The target is the cytotoxic translational repressor of a toxin-antitoxin stability system from Cyanobacteriota.

Target sequence: MTVAHSSTLSSTQYQLLYHRSFLQDLQKLQKKEKSSYETIYRFVFTEFLSLKRLEDLPKLHRLGPEPMFYHFTIGEYLIAIAVMGQIVKFLRILPKPEI

Starting nanobody, numbered sequentially along the chain: QVQLVESGGGSVQAGGSLRLSCAASGNTDSIGTMGWFRQAPGKEREGVAALITLVNITYYADSVKGRFTVSLDNAKNTVYLQMNSLKPEDTALYYCAASRRFRANYLDDPSLYDYWGQGTQVTVSA

Modelled complex:
């Protein structure tokens, strides 16, 4: 097999899906906390498309015992996702717990 | 059980404009993403523009960004593609497509779309 293709992989990016609940959480943020809305919107719908590795997500942690559910942090919010191979599904936007 | 019907294709000189329409009928509440694809003779079908319903977030192929605009009229269950500053290389059969999922910009993978229209021809002469 020849290698010729640096462009092959224009690096297969993750396929992004959005649960309805995630989009509803985002709509609520748009009304209540516009600054957080704009930051999350930009990250999720623009910057995430260029993400090379999930490990680069801020404060990525597994959510519970199941291997497919994670959360990461944007500002004061946790973003819950499911990861299935190259598929990332956005599930919820939740306030960070306080300590 | 969604049907998609395109209209608005035609012939125009370079620099001109056209507006394509895609009317959706059937179980339209199930549609999460709507998009436009095109296929020129001798080329593969390629994504042009897409819109995530509910939040109306839009995506465009680099080749049309700034010239084309996708929009949705919920009252009419109709998605539009406004095409301005048309070029001969925009000549193609244009298809409307819909997915039951809310999807990000995967314009280069037609297999992710569940419903398709019959297509409408756009021809741009020099």
């Amino acid at each position: 097999m020849t290698v010729a293709h640096s462009s092959t992989l224009s690096s297969t990016q993750y396929q992004l899906l959005y649960h309805r609940s995630f989009l509803q959480d985002l709509q609520k943020l748009q009304k209540k906390e516009k600054s957080s809305y704009e930051t999350i919107y930009r990250f999720v719908f623009t910057e995430f498309l260029s993400l090379k590795r999930l490990e680069d997500l801020p404060k990525l942690h597994r959510l519970g015992p199941e291997p497919m559910f994670y959360h990461f942090t944007i500002g004061e919010y946790l973003i819950a996702i499911a990861v299935m191979g190259q598929i990332v599904k956005f599930l919820r936007i939740l306030p960070k717990p306080e300590i | 059980q969604v049907q998609l019907v395109e209209s608005g294709g035609g012939s125009v000189q370079a620099g001109g404009s056209l507006r394509l329409s895609c009317a959706a009928s059937g179980n339209t509440d199930s549609i999460g993403t709507m998009g436009w694809f095109r296929q020129a003779p001798g080329k593969e079908r390629e994504g042009v523009a897409a819109l995530i319903t509910l939040v109306n977030i839009t995506y465009y192929a680099d080749s049309v960004k700034g010239r084309f605009t996708v929009s949705l009229d919920n009252a009419k269950n109709t998605v539009y593609l406004q095409m301005n500053s048309l070029k001969p290389e925009d000549t193609a059969l244009y298809y409307c497509a819909a997915s039951r999922r809310f999807r990000a910009n995967y314009l280069d993978d037609p297999s992710l779309y569940d419903y398709w229209g019959q297509g409408t021809q756009v021809t741009v002469s020099a």

All structures and binding effects described here come from computational prediction, not from measurement.

The first step combined Y59S and L112F in the starting design, which served as the initial reference. Tyr59, in the binder's CDR2, grazed the target's Tyr18, Phe45 and Leu49, while Leu112 in CDR3 grazed its Gln15. The pair was predicted to destabilize the complex greatly and was dropped. No reliable binding pose emerged, and such light contacts did not reveal which change was responsible.

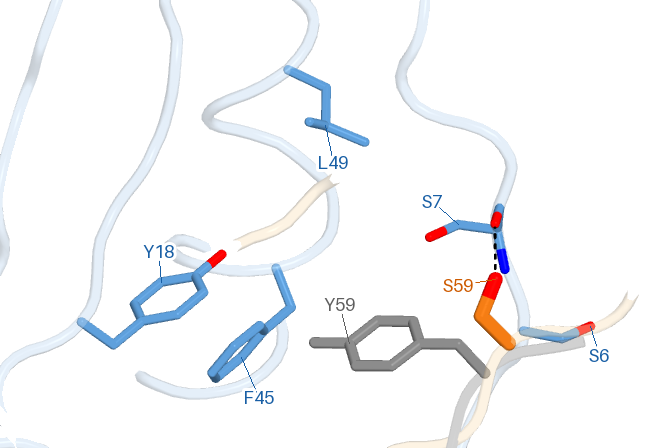
Y59S near the target's Tyr18, Phe45 and Leu49, with the old side chain in gray, the new one in orange and target residues in blue. Only one of the repeated predictions is pictured each time, with dashes for its possible hydrogen bonds; the text counts only contacts that most of the models share.

Step 2 made the CDR3 change A104P. Ala104 packed against Leu16 and Tyr18 on a target strand and formed a backbone-to-backbone hydrogen bond with Leu16. A large destabilization was predicted, and the variant could not be placed with confidence. Proline has no amide hydrogen to donate and restricts the backbone, so it probably could not sustain this pairing with the strand.

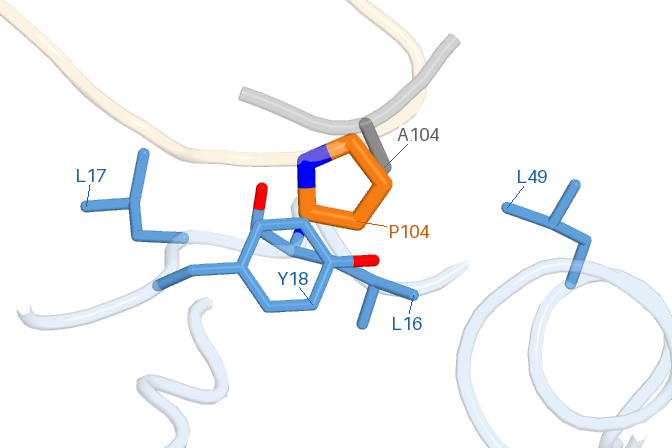
A104P laid onto the reference pose, beside the target's Leu16, Leu17, Tyr18 and Leu49.

In step 3, R103K replaced a CDR3 arginine that lay against the target's Leu17. This was predicted to destabilize the complex, and the pose became uncertain. Since lysine keeps the positive charge, arginine's reach or its flat guanidinium group may have been what mattered.

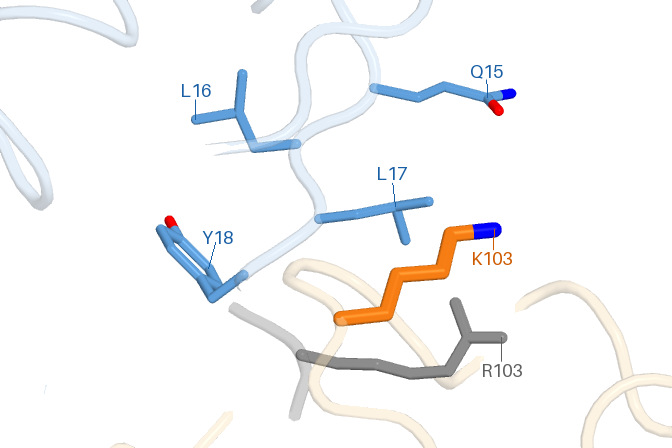
R103K alongside target residues Gln15 to Tyr18.

Step 4 introduced I57P in CDR2, where the isoleucine rested on the target's helical residues Tyr41 and Phe45. The change was predicted to stabilize the complex greatly, and this design became the reference. Pro57 packed on Phe45, and the pose shifted to add contacts between the binder's Ile52 and Phe45, its Leu54 and Arg20, and its Val55 and Tyr41. Proline's compact ring suits an aromatic surface, and its rigidity probably helped seat the rest of the loop.

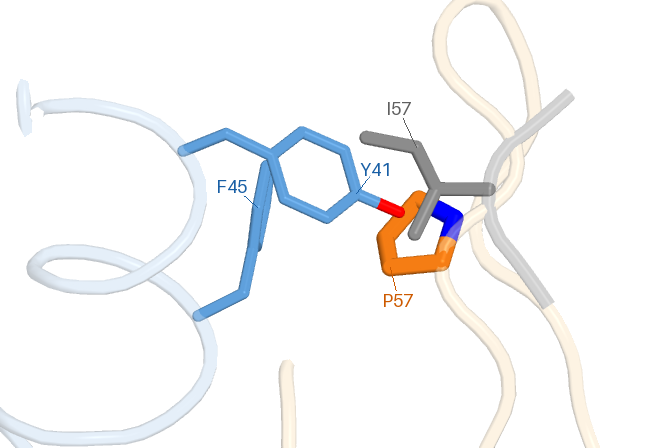
I57P with the target's Tyr41 and Phe45.

Step 5 reversed a CDR3 charge with R101E. Arg101 sat close to the target's Lys89, which is also positive. The complex was predicted to be more stable, so Glu101 joined Pro57 in the reference. The glutamate packed on the target's Leu17. It showed no salt bridge to Lys89, making relief of charge repulsion the likelier explanation.

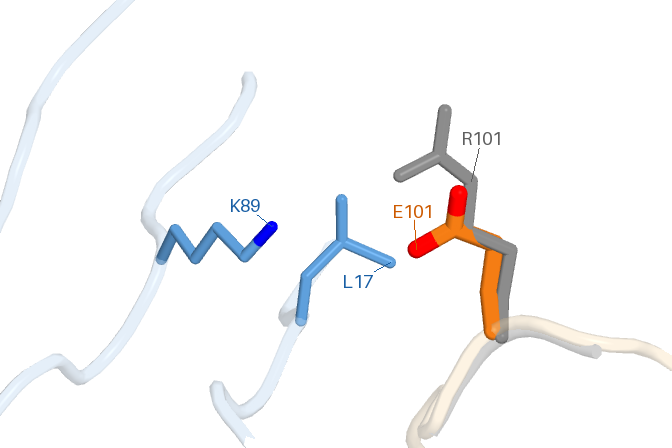
R101E near the target's Leu17 and Lys89.

Step 6 paired T53V with L54F in CDR2. Thr53 only brushed the target's Leu23, whereas Leu54 packed on Arg20 and Leu23 and hydrogen-bonded to Gln27 through its backbone. Together the changes were predicted to be strongly destabilizing, and neither was kept. Val53 remained peripheral. Phe54 lay on Leu23, Gln24 and Gln27, without the Arg20 contact or the hydrogen bond. The larger ring may have fitted this helix poorly, although losing the threonine hydroxyl could also have disturbed the loop.

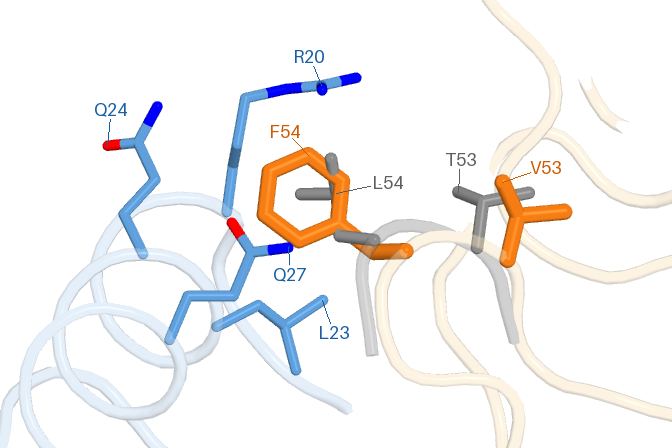
L54F and T53V beside the target's Arg20, Leu23, Gln24 and Gln27.

Step 7 changed both loops, with P57L and F102H. In the reference, Pro57 touched the target's Tyr41 and Phe45, while Phe102 packed on Tyr18, Arg20 and Leu23 and paired its backbone with that of Tyr18. The prediction was a severe loss of stability, with no dependable pose. Leucine would loosen CDR2 and histidine would put a smaller, polar ring on a largely hydrophobic patch, so either could have contributed.

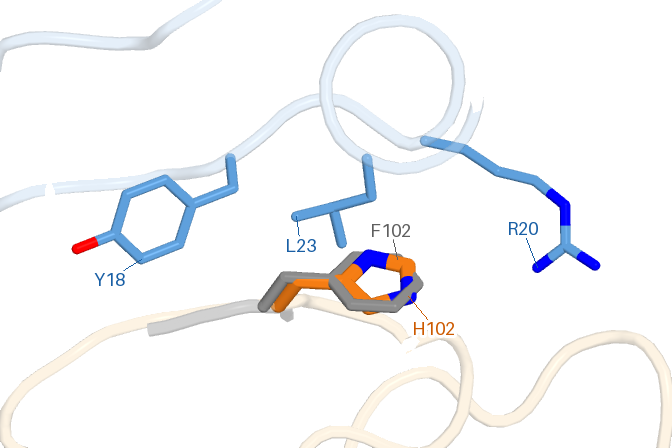
F102H with the target's Tyr18, Arg20 and Leu23.

Step 8 tried A104W, enlarging the alanine that packed on the target's Leu16 and Tyr18 and bonded to the Leu16 backbone. Tryptophan was predicted to destabilize the complex. It preserved those interactions and reached Phe45 and Leu49 too, but the pose shifted. The binder's Ile52 and Val55 came off Phe45, and its Tyr59 lost a hydrogen bond to that residue's backbone. The bulky ring apparently gained its contacts at the expense of CDR2.

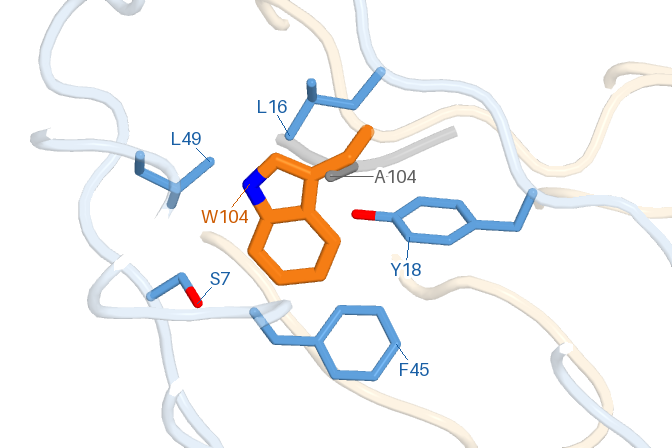
A104W among the target's Leu16, Tyr18, Phe45 and Leu49.

Step 9 was Y59Q, at the tyrosine that in the reference hydrogen-bonded to the backbone of the target's Phe45. The modelled complex was destabilized. Gln59 made no lasting contact with the target, and the pose moved. Glutamine can form hydrogen bonds, but it probably lacked the length and rigidity to hold its donor where the tyrosine hydroxyl had been.

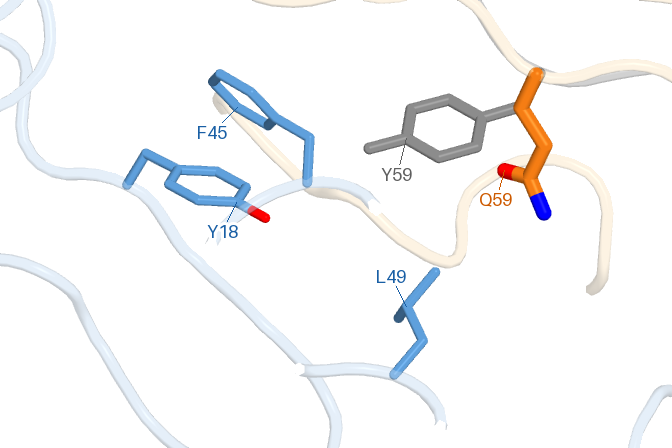
Y59Q near the target's Tyr18, Phe45 and Leu49.

In step 10, P57M replaced the proline lying on the target's Tyr41 and Phe45. It was predicted to destabilize the complex substantially. Methionine still touched both aromatic residues, but the binder's Val55 lost its packing on Leu26 and Tyr41. This supported the idea that proline served by shaping the loop, something a flexible hydrophobic side chain could not reproduce.

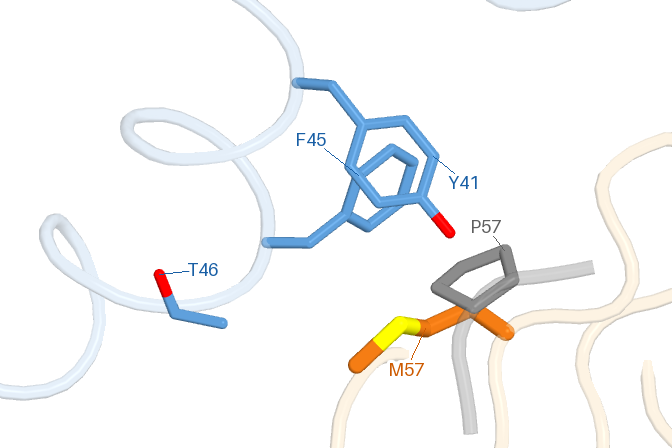
P57M beside the target's Tyr41, Phe45 and Thr46.

Step 11 combined P57A with D108Y. Pro57 packed on the target's Tyr41 and Phe45, and Asp108 in CDR3 touched its Thr8. A large drop in stability was predicted. Ala57 retained only Phe45, and Tyr108 found no steady partner. The binder's Asn105 gained hydrogen bonds to the backbone of target Tyr14 and Leu16, but Val55 again left Leu26 and Tyr41, and Tyr59 lost its hydrogen bond. The resemblance to step 10 suggested a cost of removing proline, though D108Y could have shared the blame.

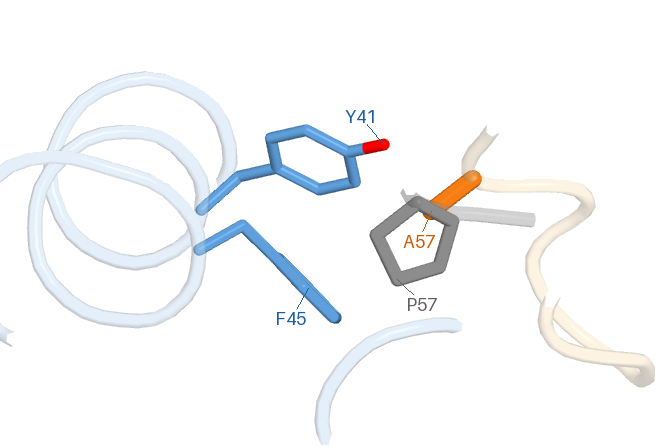
P57A with the target's Tyr41 and Phe45.

Step 12 altered neighbors in CDR3 with F102V and R103L. Phe102 covered the target's Tyr18, Arg20 and Leu23, and Arg103 rested on Leu17. This combination was predicted to destabilize the complex greatly. Val102 kept the backbone bond to Tyr18 but lost Arg20, and Leu103 merely skimmed the strand. The binder's Glu101 gained a salt bridge to Lys89 and its Asn105 bonded to the target backbone, while Val55 left Tyr41 and Tyr59 lost its hydrogen bond. The new polar contacts apparently could not offset the poorer packing, whichever change caused it.

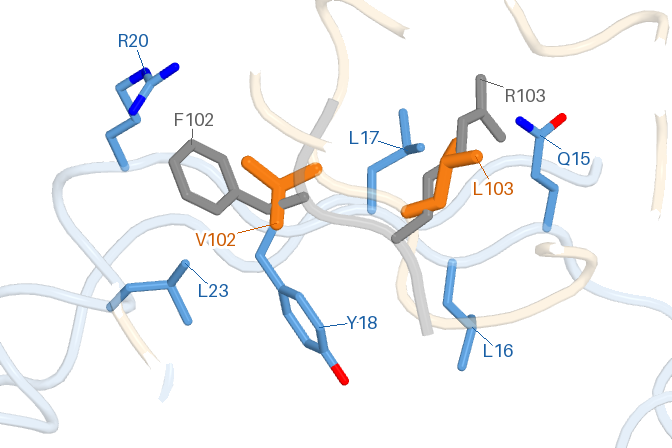
F102V and R103L along the target's Gln15 to Tyr18, with Arg20 and Leu23.

Step 13 tested L112R at a CDR3 leucine that had no consistent target contact in the reference. Predicted stability was essentially unchanged, and the reference stayed as it was. Arg112 only brushed the target's Gln15, consistent with a peripheral position that could tolerate a charge.

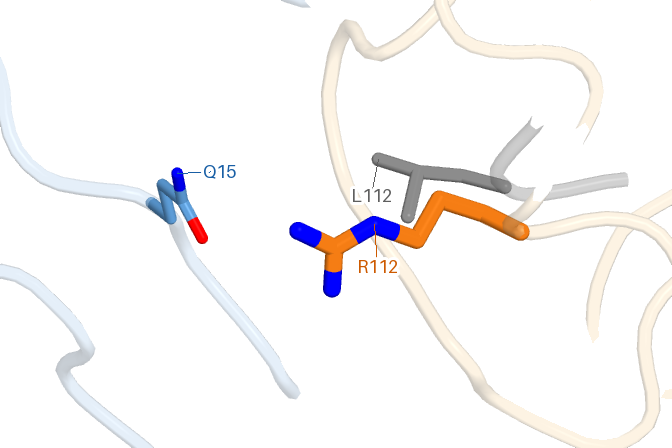
L112R near the target's Gln15.

Step 14 made V55Y in CDR2, where valine nestled among the target's Leu23, Leu26, Tyr41 and Phe45. The complex was predicted to be far less stable. Tyr55 kept Leu26 and Tyr41, reached Gln27 and Tyr37, and hydrogen-bonded to Gln30, but gave up Leu23 and Phe45. Hydrogen bonds from the binder's Asp29 backbone to Arg20 and its Leu54 backbone to Gln27 also disappeared. Tyrosine was probably too large for this hydrophobic site between helices.

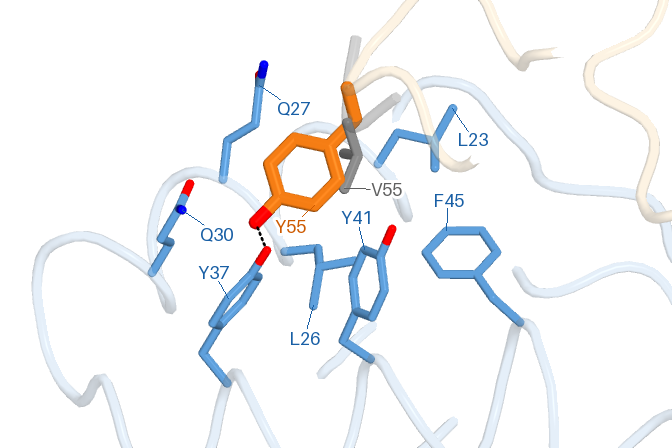
V55Y among the target's Leu23, Leu26, Gln27, Gln30, Tyr37, Tyr41 and Phe45.

Step 15 introduced F102D in place of the ring that packed on the target's Tyr18, Arg20 and Leu23. It was predicted to destabilize the complex severely. Asp102 formed a salt bridge with Arg20 and retained the Tyr18 backbone bond and contact with Tyr18 and Leu23. Elsewhere, the binder's Leu54 gained packing on Gln27, but Asp29 lost its bond to Arg20, Ile52 left Phe45 and Val55 left Leu26. The salt bridge probably could not repay the loss of a broad nonpolar surface and the cost of partly burying a charge.

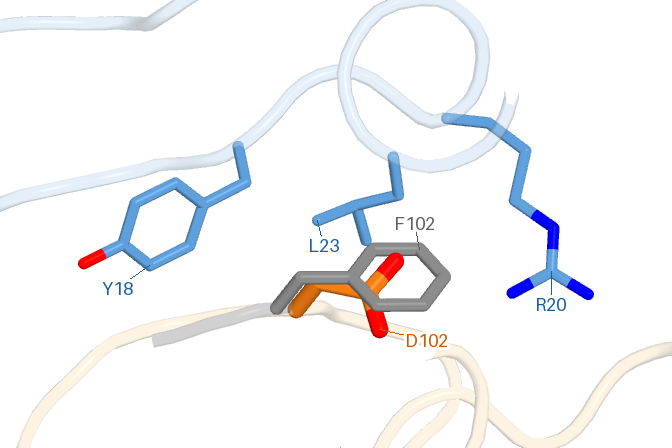
F102D beside the target's Tyr18, Arg20 and Leu23.

Step 16 made A104Q at the alanine seated on the target's Leu16 and Tyr18. A loss of stability was predicted. Gln104 kept the backbone pairing with Leu16, reached Phe45 and Leu49, and hydrogen-bonded to Tyr18 and the Phe45 backbone. The binder's Tyr59 lost its own bond to that backbone, as it had with tryptophan at 104. Longer side chains here seemed to compete with CDR2 for the same part of the target.

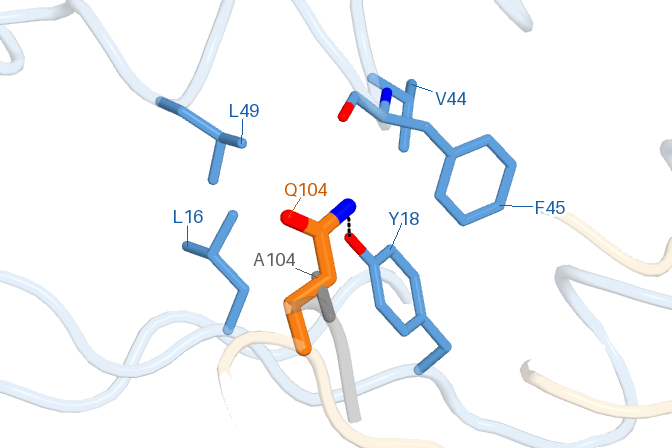
A104Q among the target's Leu16, Tyr18, Val44, Phe45 and Leu49.

Step 17 joined Y106G with L112R in CDR3. Tyr106 had contacted target residues Tyr14 to Leu16 in the starting design, but neither it nor Leu112 held a steady contact in the reference. The pair was predicted to stabilize the complex, and both changes were carried forward. Neither new residue engaged the target consistently, so contacts did not explain the gain. Because L112R alone had been neutral, the comparison pointed to Y106G, at least alongside Arg112, perhaps through an effect on loop shape.

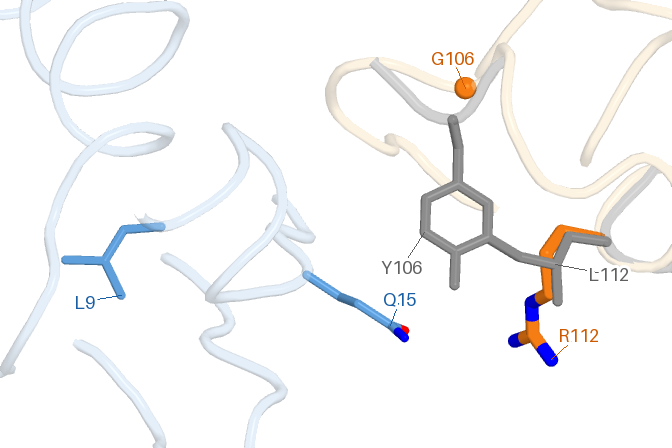
Y106G and L112R with the target's Leu9 and Gln15.

Step 18 lengthened a CDR2 side chain with N56Q, where the asparagine just grazed the target's Tyr41. This left predicted stability about the same and was not adopted. Gln56 made the same marginal contact, suggesting that either amide sat mostly outside the interface.

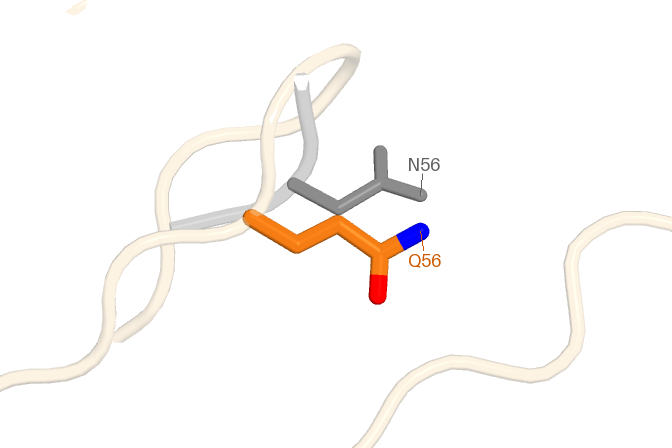
N56Q, with no target residue close enough to be drawn.

Step 19 combined F102D with D108Y. Phe102 still packed on the target's Tyr18, Arg20 and Leu23 and bonded to the Tyr18 backbone, while Asp108 now had no steady contact. The changes were predicted to destabilize the complex greatly, and no credible pose was found. F102D alone had been very costly in the previous reference and was a likely cause here, although the effect of D108Y was never isolated.

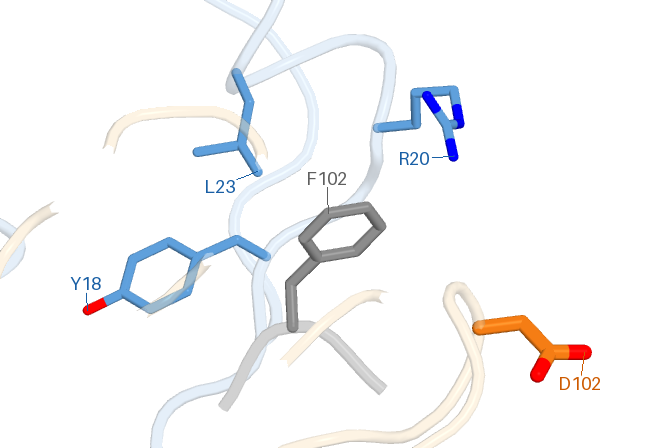
F102D laid onto the reference pose, with the target's Tyr18, Arg20 and Leu23.

The best design was the one from step 17, carrying I57P, R101E, Y106G and L112R. It was predicted to form a far more stable complex than the starting nanobody, with a confidently modelled interface.

Final sequence: QVQLVESGGGSVQAGGSLRLSCAASGNTDSIGTMGWFRQAPGKEREGVAALITLVNPTYYADSVKGRFTVSLDNAKNTVYLQMNSLKPEDTALYYCAASREFRANGLDDPSRYDYWGQGTQVTVSA

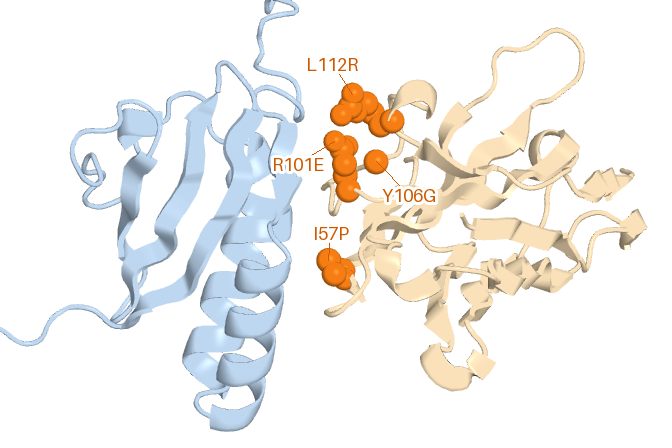
The whole final complex, with the target in pale blue, the binder in pale orange and the side chains that differ from the start as orange spheres.

On the target's strand from Gln15 to Tyr18, the predictions favored backbone pairing by CDR3, with binder Phe102 bonded to Tyr18 and Ala104 to Leu16. Position 102 did best with a large nonpolar ring across Tyr18, Arg20 and Leu23, and position 104 with a small side chain and a free backbone amide. Arginine was preferred at 103, where in the final model it packed on Leu17 and hydrogen-bonded to Gln15. At 101, near the target's Lys89, glutamate was favored over arginine.

On the target's helices, the predictions favored compact hydrophobic packing by CDR2. Binder Ile52 lay on Tyr18 and Phe45, Leu54 on Arg20 and Leu23, and Val55 on Leu26, Tyr41 and Phe45, with proline at 57 probably setting the loop's shape. Tyr59 supplied a hydrogen bond to the Phe45 backbone, while the backbones of binder Asp29 and Leu54 bonded to Arg20 and Gln27. Binder positions 56, 106 and 112 offered more room for variation.

The predictions argued against bulk at binder positions 55 and 104, proline at 104, aspartate at 102, and replacing Pro57, Tyr59 or Arg103. New contacts, even hydrogen bonds and salt bridges, repeatedly accompanied lower predicted stability when they came at the cost of CDR2's fit around the target's Tyr41 and Phe45.